The surface that this antibody covers is largely greasy: a short stretch of helix, the edge of a strand beside it, and a few loop residues around them. It belongs to a Peptidase inhibitor I78 family protein from Shimia, and the binder is an antibody Fv, a heavy and a light variable domain. The structures and the binding outcomes described here all come from computation, and none has been measured at the bench.

Target sequence: MRYLVLLALAAVTGCIGDDEDAKGSATCDPAAFAFLVGQPKSALDGVLTPETVRVMNMTSPATMDHRPDRLNVIHDDDDTIIKVTCG

Starting design, heavy chain then light chain: VH: QVQLQESGPGLVKPSETLSVTCTVSGGSISSSGYYWGWIRQPPGKGLEWIGSIGSSGNTLYNPSLKSRVTISVDTSKNQFSLKLSSVTAADTAVYYCARGRVPQDPDEYELPRIGFDHWGQGTLVTVSS VL: DIQMTQSPSTLSASVGDSVTITCRASQSISNYLAWYQQKPGKAPKLLIYKASTLQSGVPSRFSGSGSGTEFTLTISSLQPDDFATYYCQQNLSLPYTFGQGTKLEIK

Computed backbone of the complex, before any changes:
């Protein structure tokens, strides 16, 4: 019975592929974003995210601050997402 | 020590779906820190990565095969499976399942970048009429 | 896709020799390179990852070096067990790609 509230939000029609109904989270829960690893960065389009999202190239300098509610999406030069973190 | 074993039909007709299952023993397929992959090798040829699946169910596919490939997990049987649709003779190969490591961090998910440290013995699948 | 090219395609050597196999990437892969050994009828075995780190249980006569686009596998003091086919693999970016292989044969 732990998932009832989340499923109600997750029933919004997803536009990501043909095999999942809802993707992402309004809070930074890394498991909810694991599906992004290996996808083009455009896969973020239409994904439910926290208010704060930082999208950066793996070679770009990043601020040294830590924000546990911020989703970080790191991609390579081919725009493939290689890592997702919360911080 | 983890061990992997492929099983499935050795012969598949053209246009049908190739299916191979990997049974994992000596470890849990659900453990974080690992990706489970499929690699194939046509007879006398080199290796081609097909795809991998992580413990959270996230999939990575070779773009050249993505329209035809599905990788899935059955945690109750400690197995993961490959399905490749619409096969031709070019899909004849030895199919290997393998395990790759990733750093264990509950706050991060990242591409596996260490390679495959455990492999099954491989199973030949021939596509022929 | 990042293409991996190995040289030579075939290498003949004797027990006790030292040999070097080269792997070249079509673009920089930093140090994200693995080396595998494969014997006939067997699965590949991981030897080296991150270009130079020896996998647990692999003899120290195997060593790897390189970064960027040029990598080498060196096997010192060849043993009979070392005659096999060797593959490099890049794992910086998808799709992961392998070299075409180098067959190391007994002279």
């Amino acid at each position: 019975m732990r998932y009832l509230v989340l499923l109600a939000l997750a029933a919004v029609t997803g536009c990501i592929g043909d095999d999942e109904d809802a993707k992402g989270s309004a809070t930074c829960d890394p498991a909810a974003f694991a599906f992004l690893v290996g996808q083009p960065k455009s896969a973020l389009d239409g994904v439910l995210t926290p208010e704060t999202v930082r999208v950066m190239n793996m070679t770009s300098p990043a601020t040294m601050d830590h924000r546990p509610d911020r989703l970080n999406v790191i991609h390579d030069d081919d725009d493939t997402i290689i890592k997702v973190t919360c911080g | 020590q983890v061990q992997l074993q492929e099983s499935g039909p050795g012969l598949v007709k053209p246009s049908e779906t190739l299916s191979v299952t990997c049974t994992v023993s000596g470890g849990s397929i659900s453990s974080s820190g690992y990706y489970w992959g499929w690699i194939r090798q046509p007879p006398g040829k080199g290796l081609e990565w097909i795809g991998s699946i992580g413990s959270s169910g996230n999939t990575l596919y070779n773009p050249s095969l993505k329209s035809r490939v599905t990788i899935s997990v059955d945690t109750s049987k400690n197995q993961f499976s490959l399905k490749l649709s619409s096969v031709t003779a070019a899909d004849t190969a030895v199919y290997y399942c393998a395990r790759g490591r990733v750093p264990q961090d509950p706050d991060e998910y990242e591409l596996p970048r260490i390679g495959f440290d455990h492999w099954g013995q491989g199973t030949l699948v021939t596509v022929s009429s | 896709d990042i293409q991996m090219t190995q040289s030579p395609s075939t290498l003949s050597a004797s027990v006790g020799d030292s040999v070097t196999i080269t792997c070249r990437a079509s673009q920089s892969i930093s140090n994200y390179l693995a080396w595998y050994q494969q014997k006939p009828g067997k699965a590949p075995k991981l030897l080296i990852y991150k270009a130079s780190t020896l996998q647990s249980g692999v003899p120290s006569r195997f060593s790897g070096s390189g970064s960027g686009t040029e990598f080498t596998l060196t096997i010192s003091s060849l043993q009979p067990d070392d005659f096999a086919t060797y593959y490099c693999q890049q794992n910086l970016s998808l799709p992961y790609t392998f070299g075409q292989g180098t067959k190391l044969e007994i002279k």

Residues are numbered sequentially along each chain. On the target, the helix offers P30, A31, A34 and F35, the strand offers D76 and I82 to C86, and the loops offer V37, G38, Q39 and M58. K83 is the main positive charge among them.

The starting heavy chain does most of the work through its third CDR loop. Y109 rests against the target's P30, A31 and A34, and L111 against V37 and I82. D107, Y109 and L111 also make backbone-to-backbone hydrogen bonds with C86, V84 and I82. E108 lies against T85 and E110 against K83. From the second heavy CDR, N58 touches A34. The light chain adds L92 against M58 and L94 against G38.

Light chain, position 94

The first edit is L to P at light position 94, in the third light CDR. By the model, this variant is far less likely to bind, so the starting design remains the running best. L94 sits against the target's G38, and with proline the model no longer places the binder reliably. Proline's ring makes the backbone stiffer, which may disturb this loop.

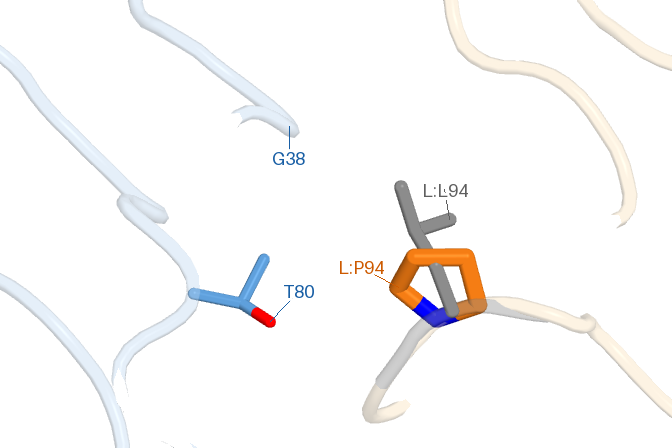
Light L94P laid onto the earlier design's pose, near the target's G38 and T80, with the old side chain gray, the new one orange and target residues blue. These views use one predicted model apiece and draw its polar contacts as dashes; only those that persist from model to model count as bonds in the text.

Heavy chain, position 109

Here the edit is Y to L at heavy position 109. The variant underperforms the running best in silico by a wide margin and is dropped. Y109 covers P30, A31 and A34 of the target and shares a backbone hydrogen bond with V84; the leucine version has no dependable modelled placement. Leucine is greasy too, so a loss of greasy character does not account for the result, and the contacts leave it unexplained.

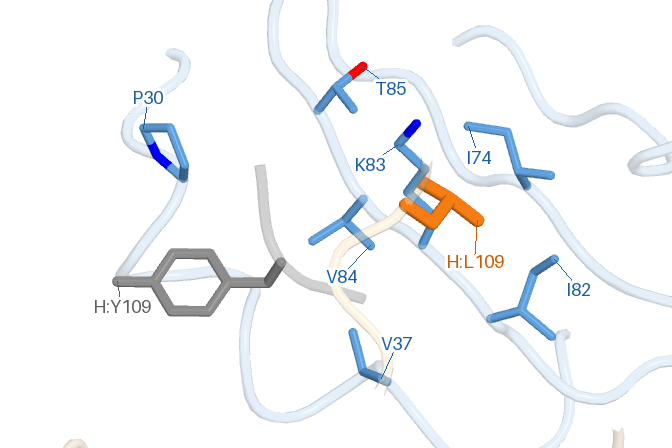
Heavy Y109L laid onto the earlier design's pose, with target residues including P30, I82 and V84.

Heavy chain, position 107

Next comes D to G at heavy position 107, near the start of the same contact stretch. It brings a predicted gain, and G107 is carried forward in the new running best. D107 has a backbone hydrogen bond with the target's C86. G107 makes only light contact with P30, V84, T85 and C86, so the gain does not come from a larger contact. Glycine removes both a charge and a side chain, and that may be what suits this spot.

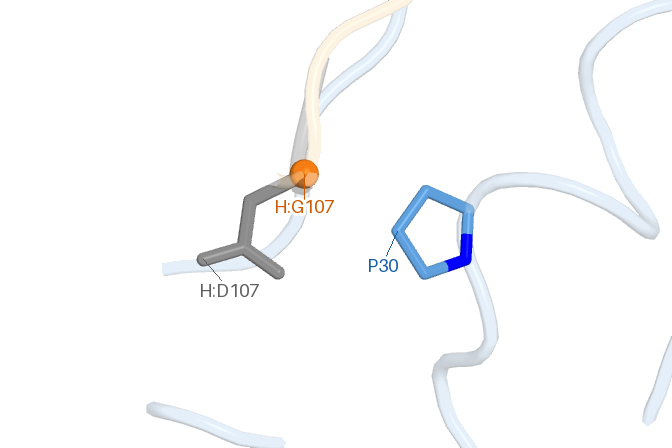
Heavy D107G close to the target's P30.

Heavy chain, position 109, arginine

This variant makes the edit Y to R at heavy position 109. The modelled interaction gets much weaker, and Y109 stays in the running best. The tyrosine's neighbors on the target, P30, A31 and A34, are all uncharged and mostly greasy. A positive charge is probably a poor match for them, and the model finds no trustworthy arrangement for R109.

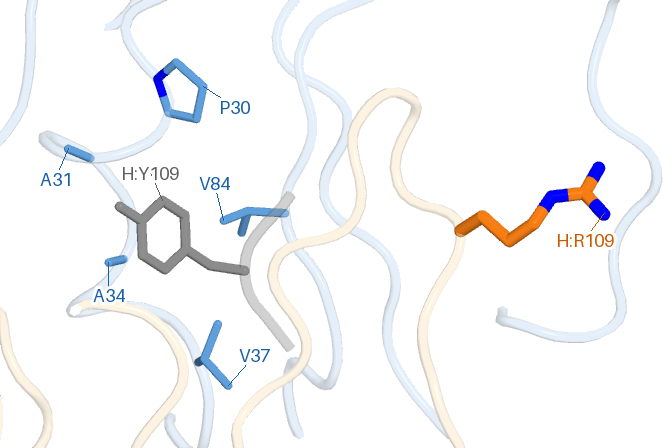
Heavy Y109R laid onto the earlier design's pose, near the target's P30, A31, A34, V37 and V84.

Heavy position 109 with light position 93

Two edits arrive together: Y to V at heavy position 109 and S to V at light position 93. The pair outperforms the running best in silico, and both edits are kept. V109 still touches P30 and A34 of the target, adds V84, and retains the backbone hydrogen bond with V84. On the light chain, S93 only grazes D76, whereas V93 rests against M58. Elsewhere, heavy L60 gains contact with G38 as light L94 loses its own. Small greasy side chains plausibly suit both places, but nothing here separates the two contributions.

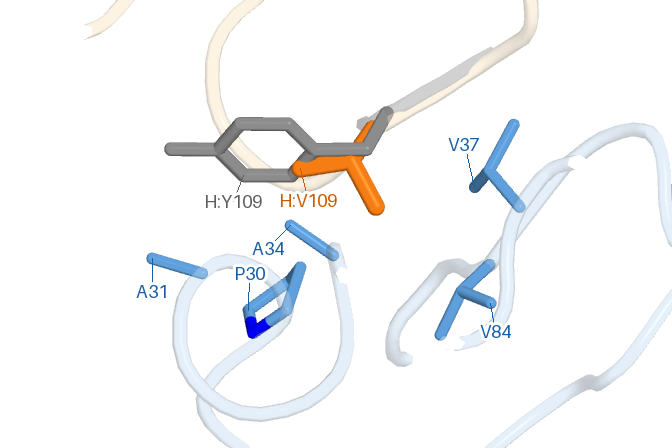
Heavy Y109V near the target's P30, A31, A34, V37 and V84.

Heavy chain, position 107, asparagine

The edit is G to N at heavy position 107. By the model, the variant is much less likely to bind, and glycine stays. In the running best, G107 has the backbone hydrogen bond with the target's C86. Asparagine carries no charge, so charge alone cannot be the trouble; the added side chain may be, though the uncertain pose hides how.

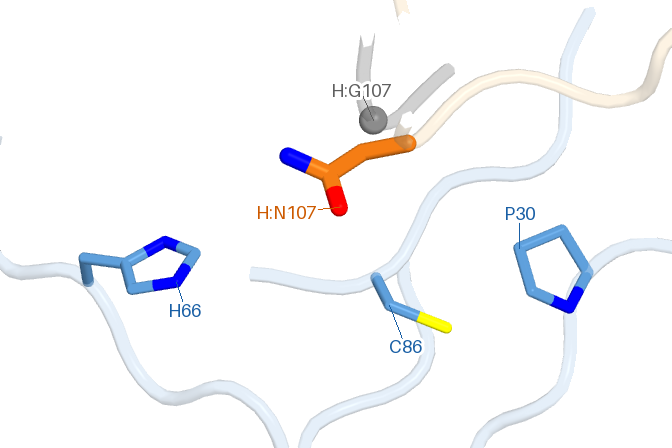
Heavy G107N near the target's P30, H66 and C86.

Heavy positions 107 and 109 together

This variant combines G to D at heavy position 107 with V to R at heavy position 109. There is a large predicted loss, and neither edit is kept. At stake are G107's backbone bond with C86 and V109's contacts with P30, A34 and V84, none of which can be confirmed in the new model. Arginine again brings charge to a greasy patch, but the pair alone cannot show which edit does the harm.

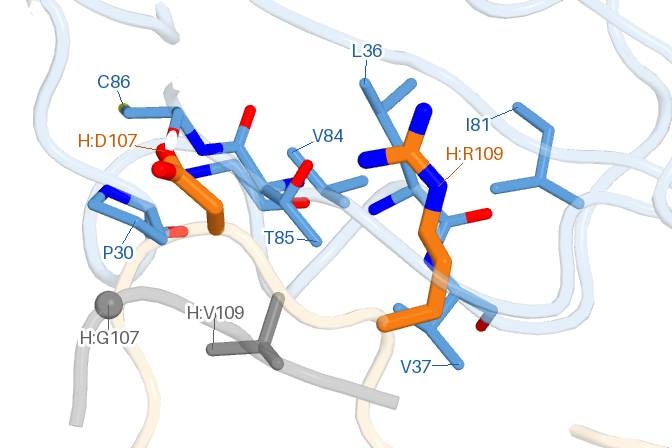
Heavy G107D and V109R laid onto the earlier design's pose, with target residues including P30, V84 and C86.

Heavy chain, position 107, aspartate

Now G to D at heavy position 107 is made by itself. The variant falls far behind the running best in silico, and G107 remains. This isolates one half of the previous pair: aspartate is enough to cause a large predicted loss, with or without arginine at 109. The starting design carried this same aspartate, but beside other partners. Why it costs so much more now is not visible in the contacts.

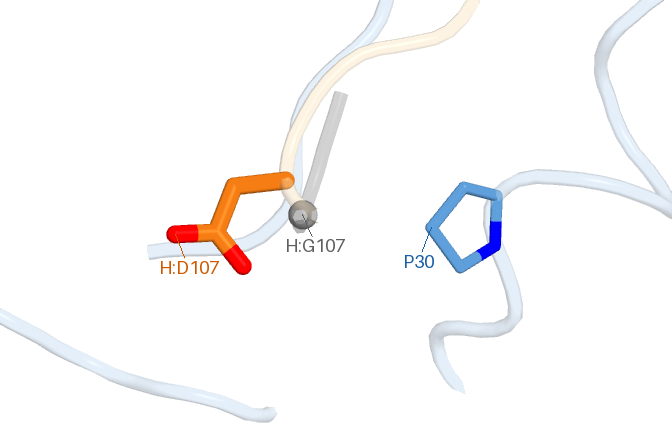
Heavy G107D close to the target's P30.

Heavy chain, position 111

The edit is L to W at heavy position 111. It makes the modelled interaction much weaker, so leucine is retained. L111 nestles against V37 and I82 of the target and shares a backbone hydrogen bond with I82. Tryptophan is greasy as well but far larger, and its bulk is the likely difficulty; the model cannot settle on a position for it.

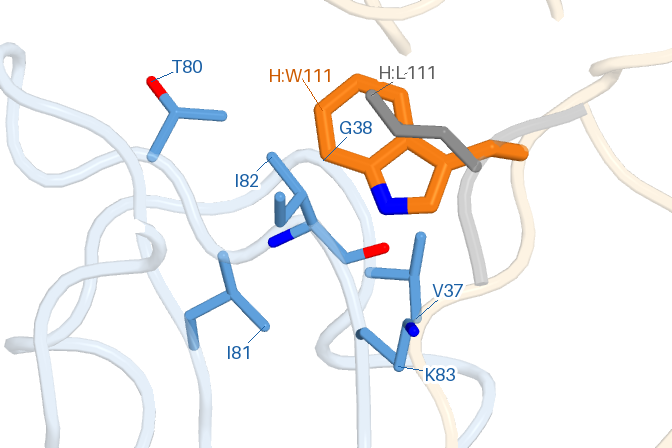
Heavy L111W laid onto the earlier design's pose, with target residues including V37, G38, I82 and K83.

Heavy chain, position 59

At heavy position 59, in the second CDR, the edit is T to Y. The variant is more likely to bind, by the model, and Y59 joins the running best. The residue's backbone hydrogen bond to the target's Q39 is the same before and after. The one new contact is nearby, where heavy S56 now touches A34. That is a modest change, and it does not clearly explain the gain.

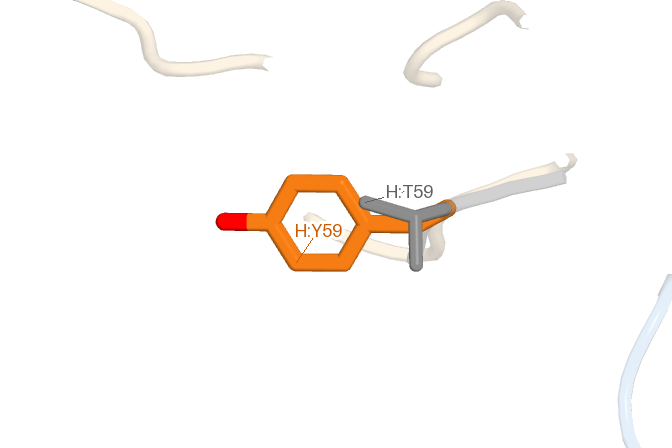
Heavy T59Y, with no target residue close enough to be drawn.

Heavy positions 107 and 111 together

Two edits are made at once, G to D at heavy position 107 and L to V at heavy position 111. Together they give a large predicted loss, and the running best is unchanged. The bonds with C86 and I82 and the greasy contact with V37 can no longer be modelled with confidence. Since aspartate at 107 already fails alone, this variant says little about valine at 111.

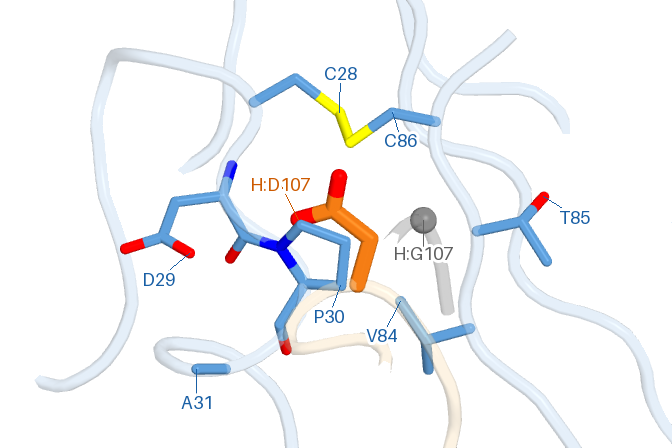
Heavy G107D laid onto the earlier design's pose, with target residues including P30, T85 and C86.

Heavy chain, position 107, leucine

The edit is G to L at heavy position 107. In silico, this variant too is outperformed by a wide margin, and glycine stays. Leucine is neither charged nor polar, so polarity cannot be the common fault of aspartate, asparagine and leucine here. What they share is a side chain larger than glycine's, which may be what this place beside C86 resists.

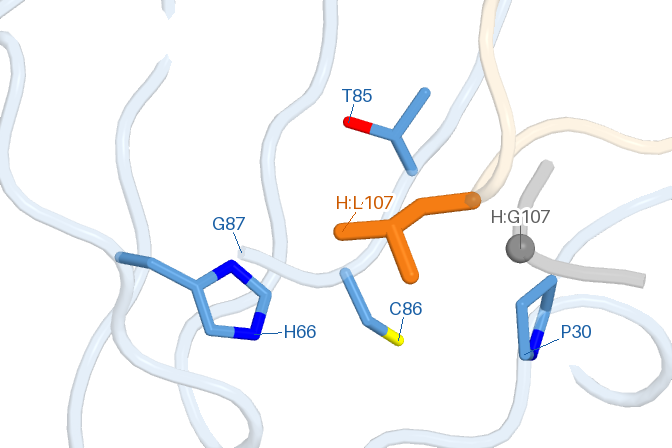
Heavy G107L near the target's P30, H66, T85, C86 and G87.

Heavy position 110 with light position 94

This variant pairs E to K at heavy position 110 with L to N at light position 94. The pair is far less likely to bind, by the model, and both edits are discarded. E110 lies against the target's K83, a match of opposite charges; lysine would set two positive charges together, a probable source of repulsion. L94 has only slight contact with G38 by now. The edits are not tested apart, so the blame stays shared.

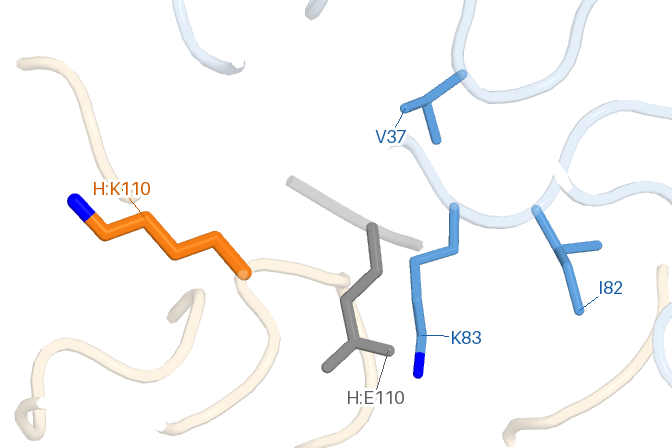
Heavy E110K laid onto the earlier design's pose, near the target's V37, I82 and K83.

Heavy chain, position 60

At heavy position 60 the edit is L to A. A large predicted loss follows, and L60 is kept. The leucine rests against the target's G38. Alanine is much smaller and offers less greasy surface, which may weaken this edge of the interface, although the new pose is too uncertain to show it.

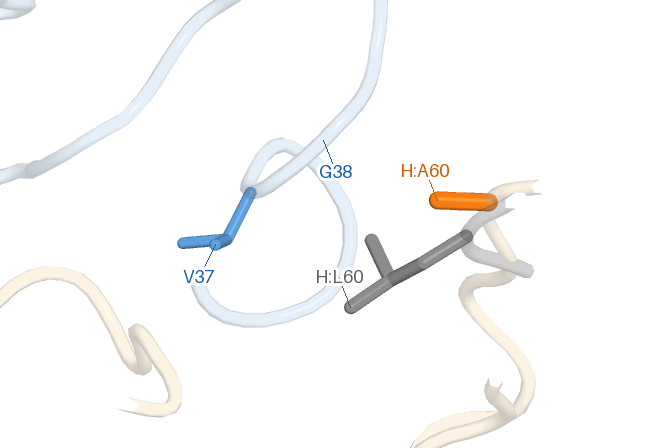
Heavy L60A laid onto the earlier design's pose, near the target's V37 and G38.

Heavy chain, position 58

The edit is N to F at heavy position 58. The modelled interaction gets stronger, and F58 enters the running best. Oddly, the listed contacts shrink. N58 touches F35 and its side chain hydrogen-bonds to the backbone of V37, while F58 only brushes A34 and V37. Heavy S56 and L60 also lose their contacts with A34 and G38, and the salt bridge between heavy E108 and K83 goes. The contacts therefore do not account for the gain.

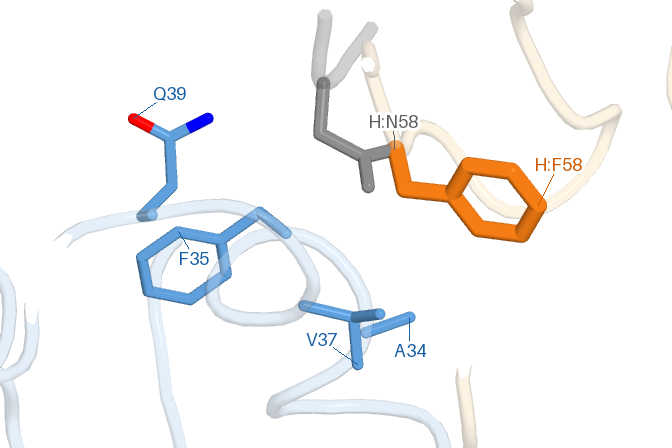
Heavy N58F near the target's A34, F35, V37 and Q39.

The best design and what this target wants

The overall best is this last running best, with heavy F58, Y59, G107 and V109 and light V93. It is predicted to bind far better than the starting design, and its modelled interface is confident.

Final design, heavy chain then light chain: VH: QVQLQESGPGLVKPSETLSVTCTVSGGSISSSGYYWGWIRQPPGKGLEWIGSIGSSGFYLYNPSLKSRVTISVDTSKNQFSLKLSSVTAADTAVYYCARGRVPQDPGEVELPRIGFDHWGQGTLVTVSS VL: DIQMTQSPSTLSASVGDSVTITCRASQSISNYLAWYQQKPGKAPKLLIYKASTLQSGVPSRFSGSGSGTEFTLTISSLQPDDFATYYCQQNLVLPYTFGQGTKLEIK

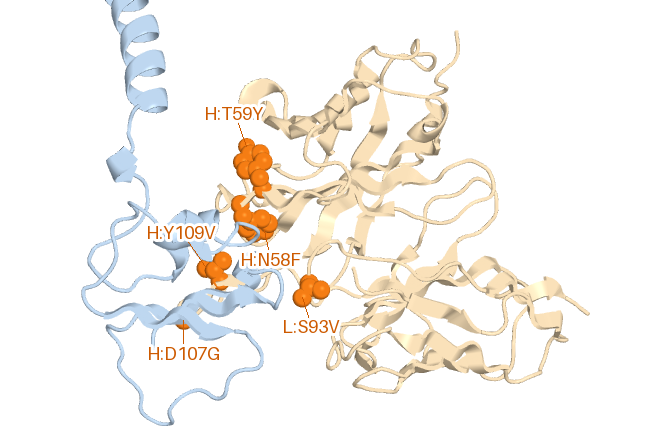
The whole final complex, target pale blue and binder pale orange, with side chains that differ from the start as orange spheres.

The predictions favor a binder whose third heavy CDR runs along the target's strand. Position 109 wants a compact greasy side chain against P30 and A34: valine does well there, though only alongside light V93, while leucine fails in the earlier tyrosine background and arginine fails whenever it appears. Position 111 favors leucine, against V37 and I82. Tryptophan is too much there, and valine remains untested by itself.

Position 107 favors glycine. Aspartate, asparagine and leucine all bring large predicted losses once glycine is in place, so side chains there are best avoided. Near K83, the glutamates at 108 and 110 offer fitting negative charge; lysine at 110 looks risky, with the doubt that it was only tried together with a light-chain edit.

In the second heavy CDR, aromatic residues at 58 and 59 are favored for reasons the contacts do not reveal, while the backbone at 59 holds Q39. Leucine at 60 is worth keeping over alanine, though that comparison predates F58, after which L60 no longer touches G38. On the light chain, a greasy residue at 93 reaches M58 and D76, and proline at 94 is best avoided.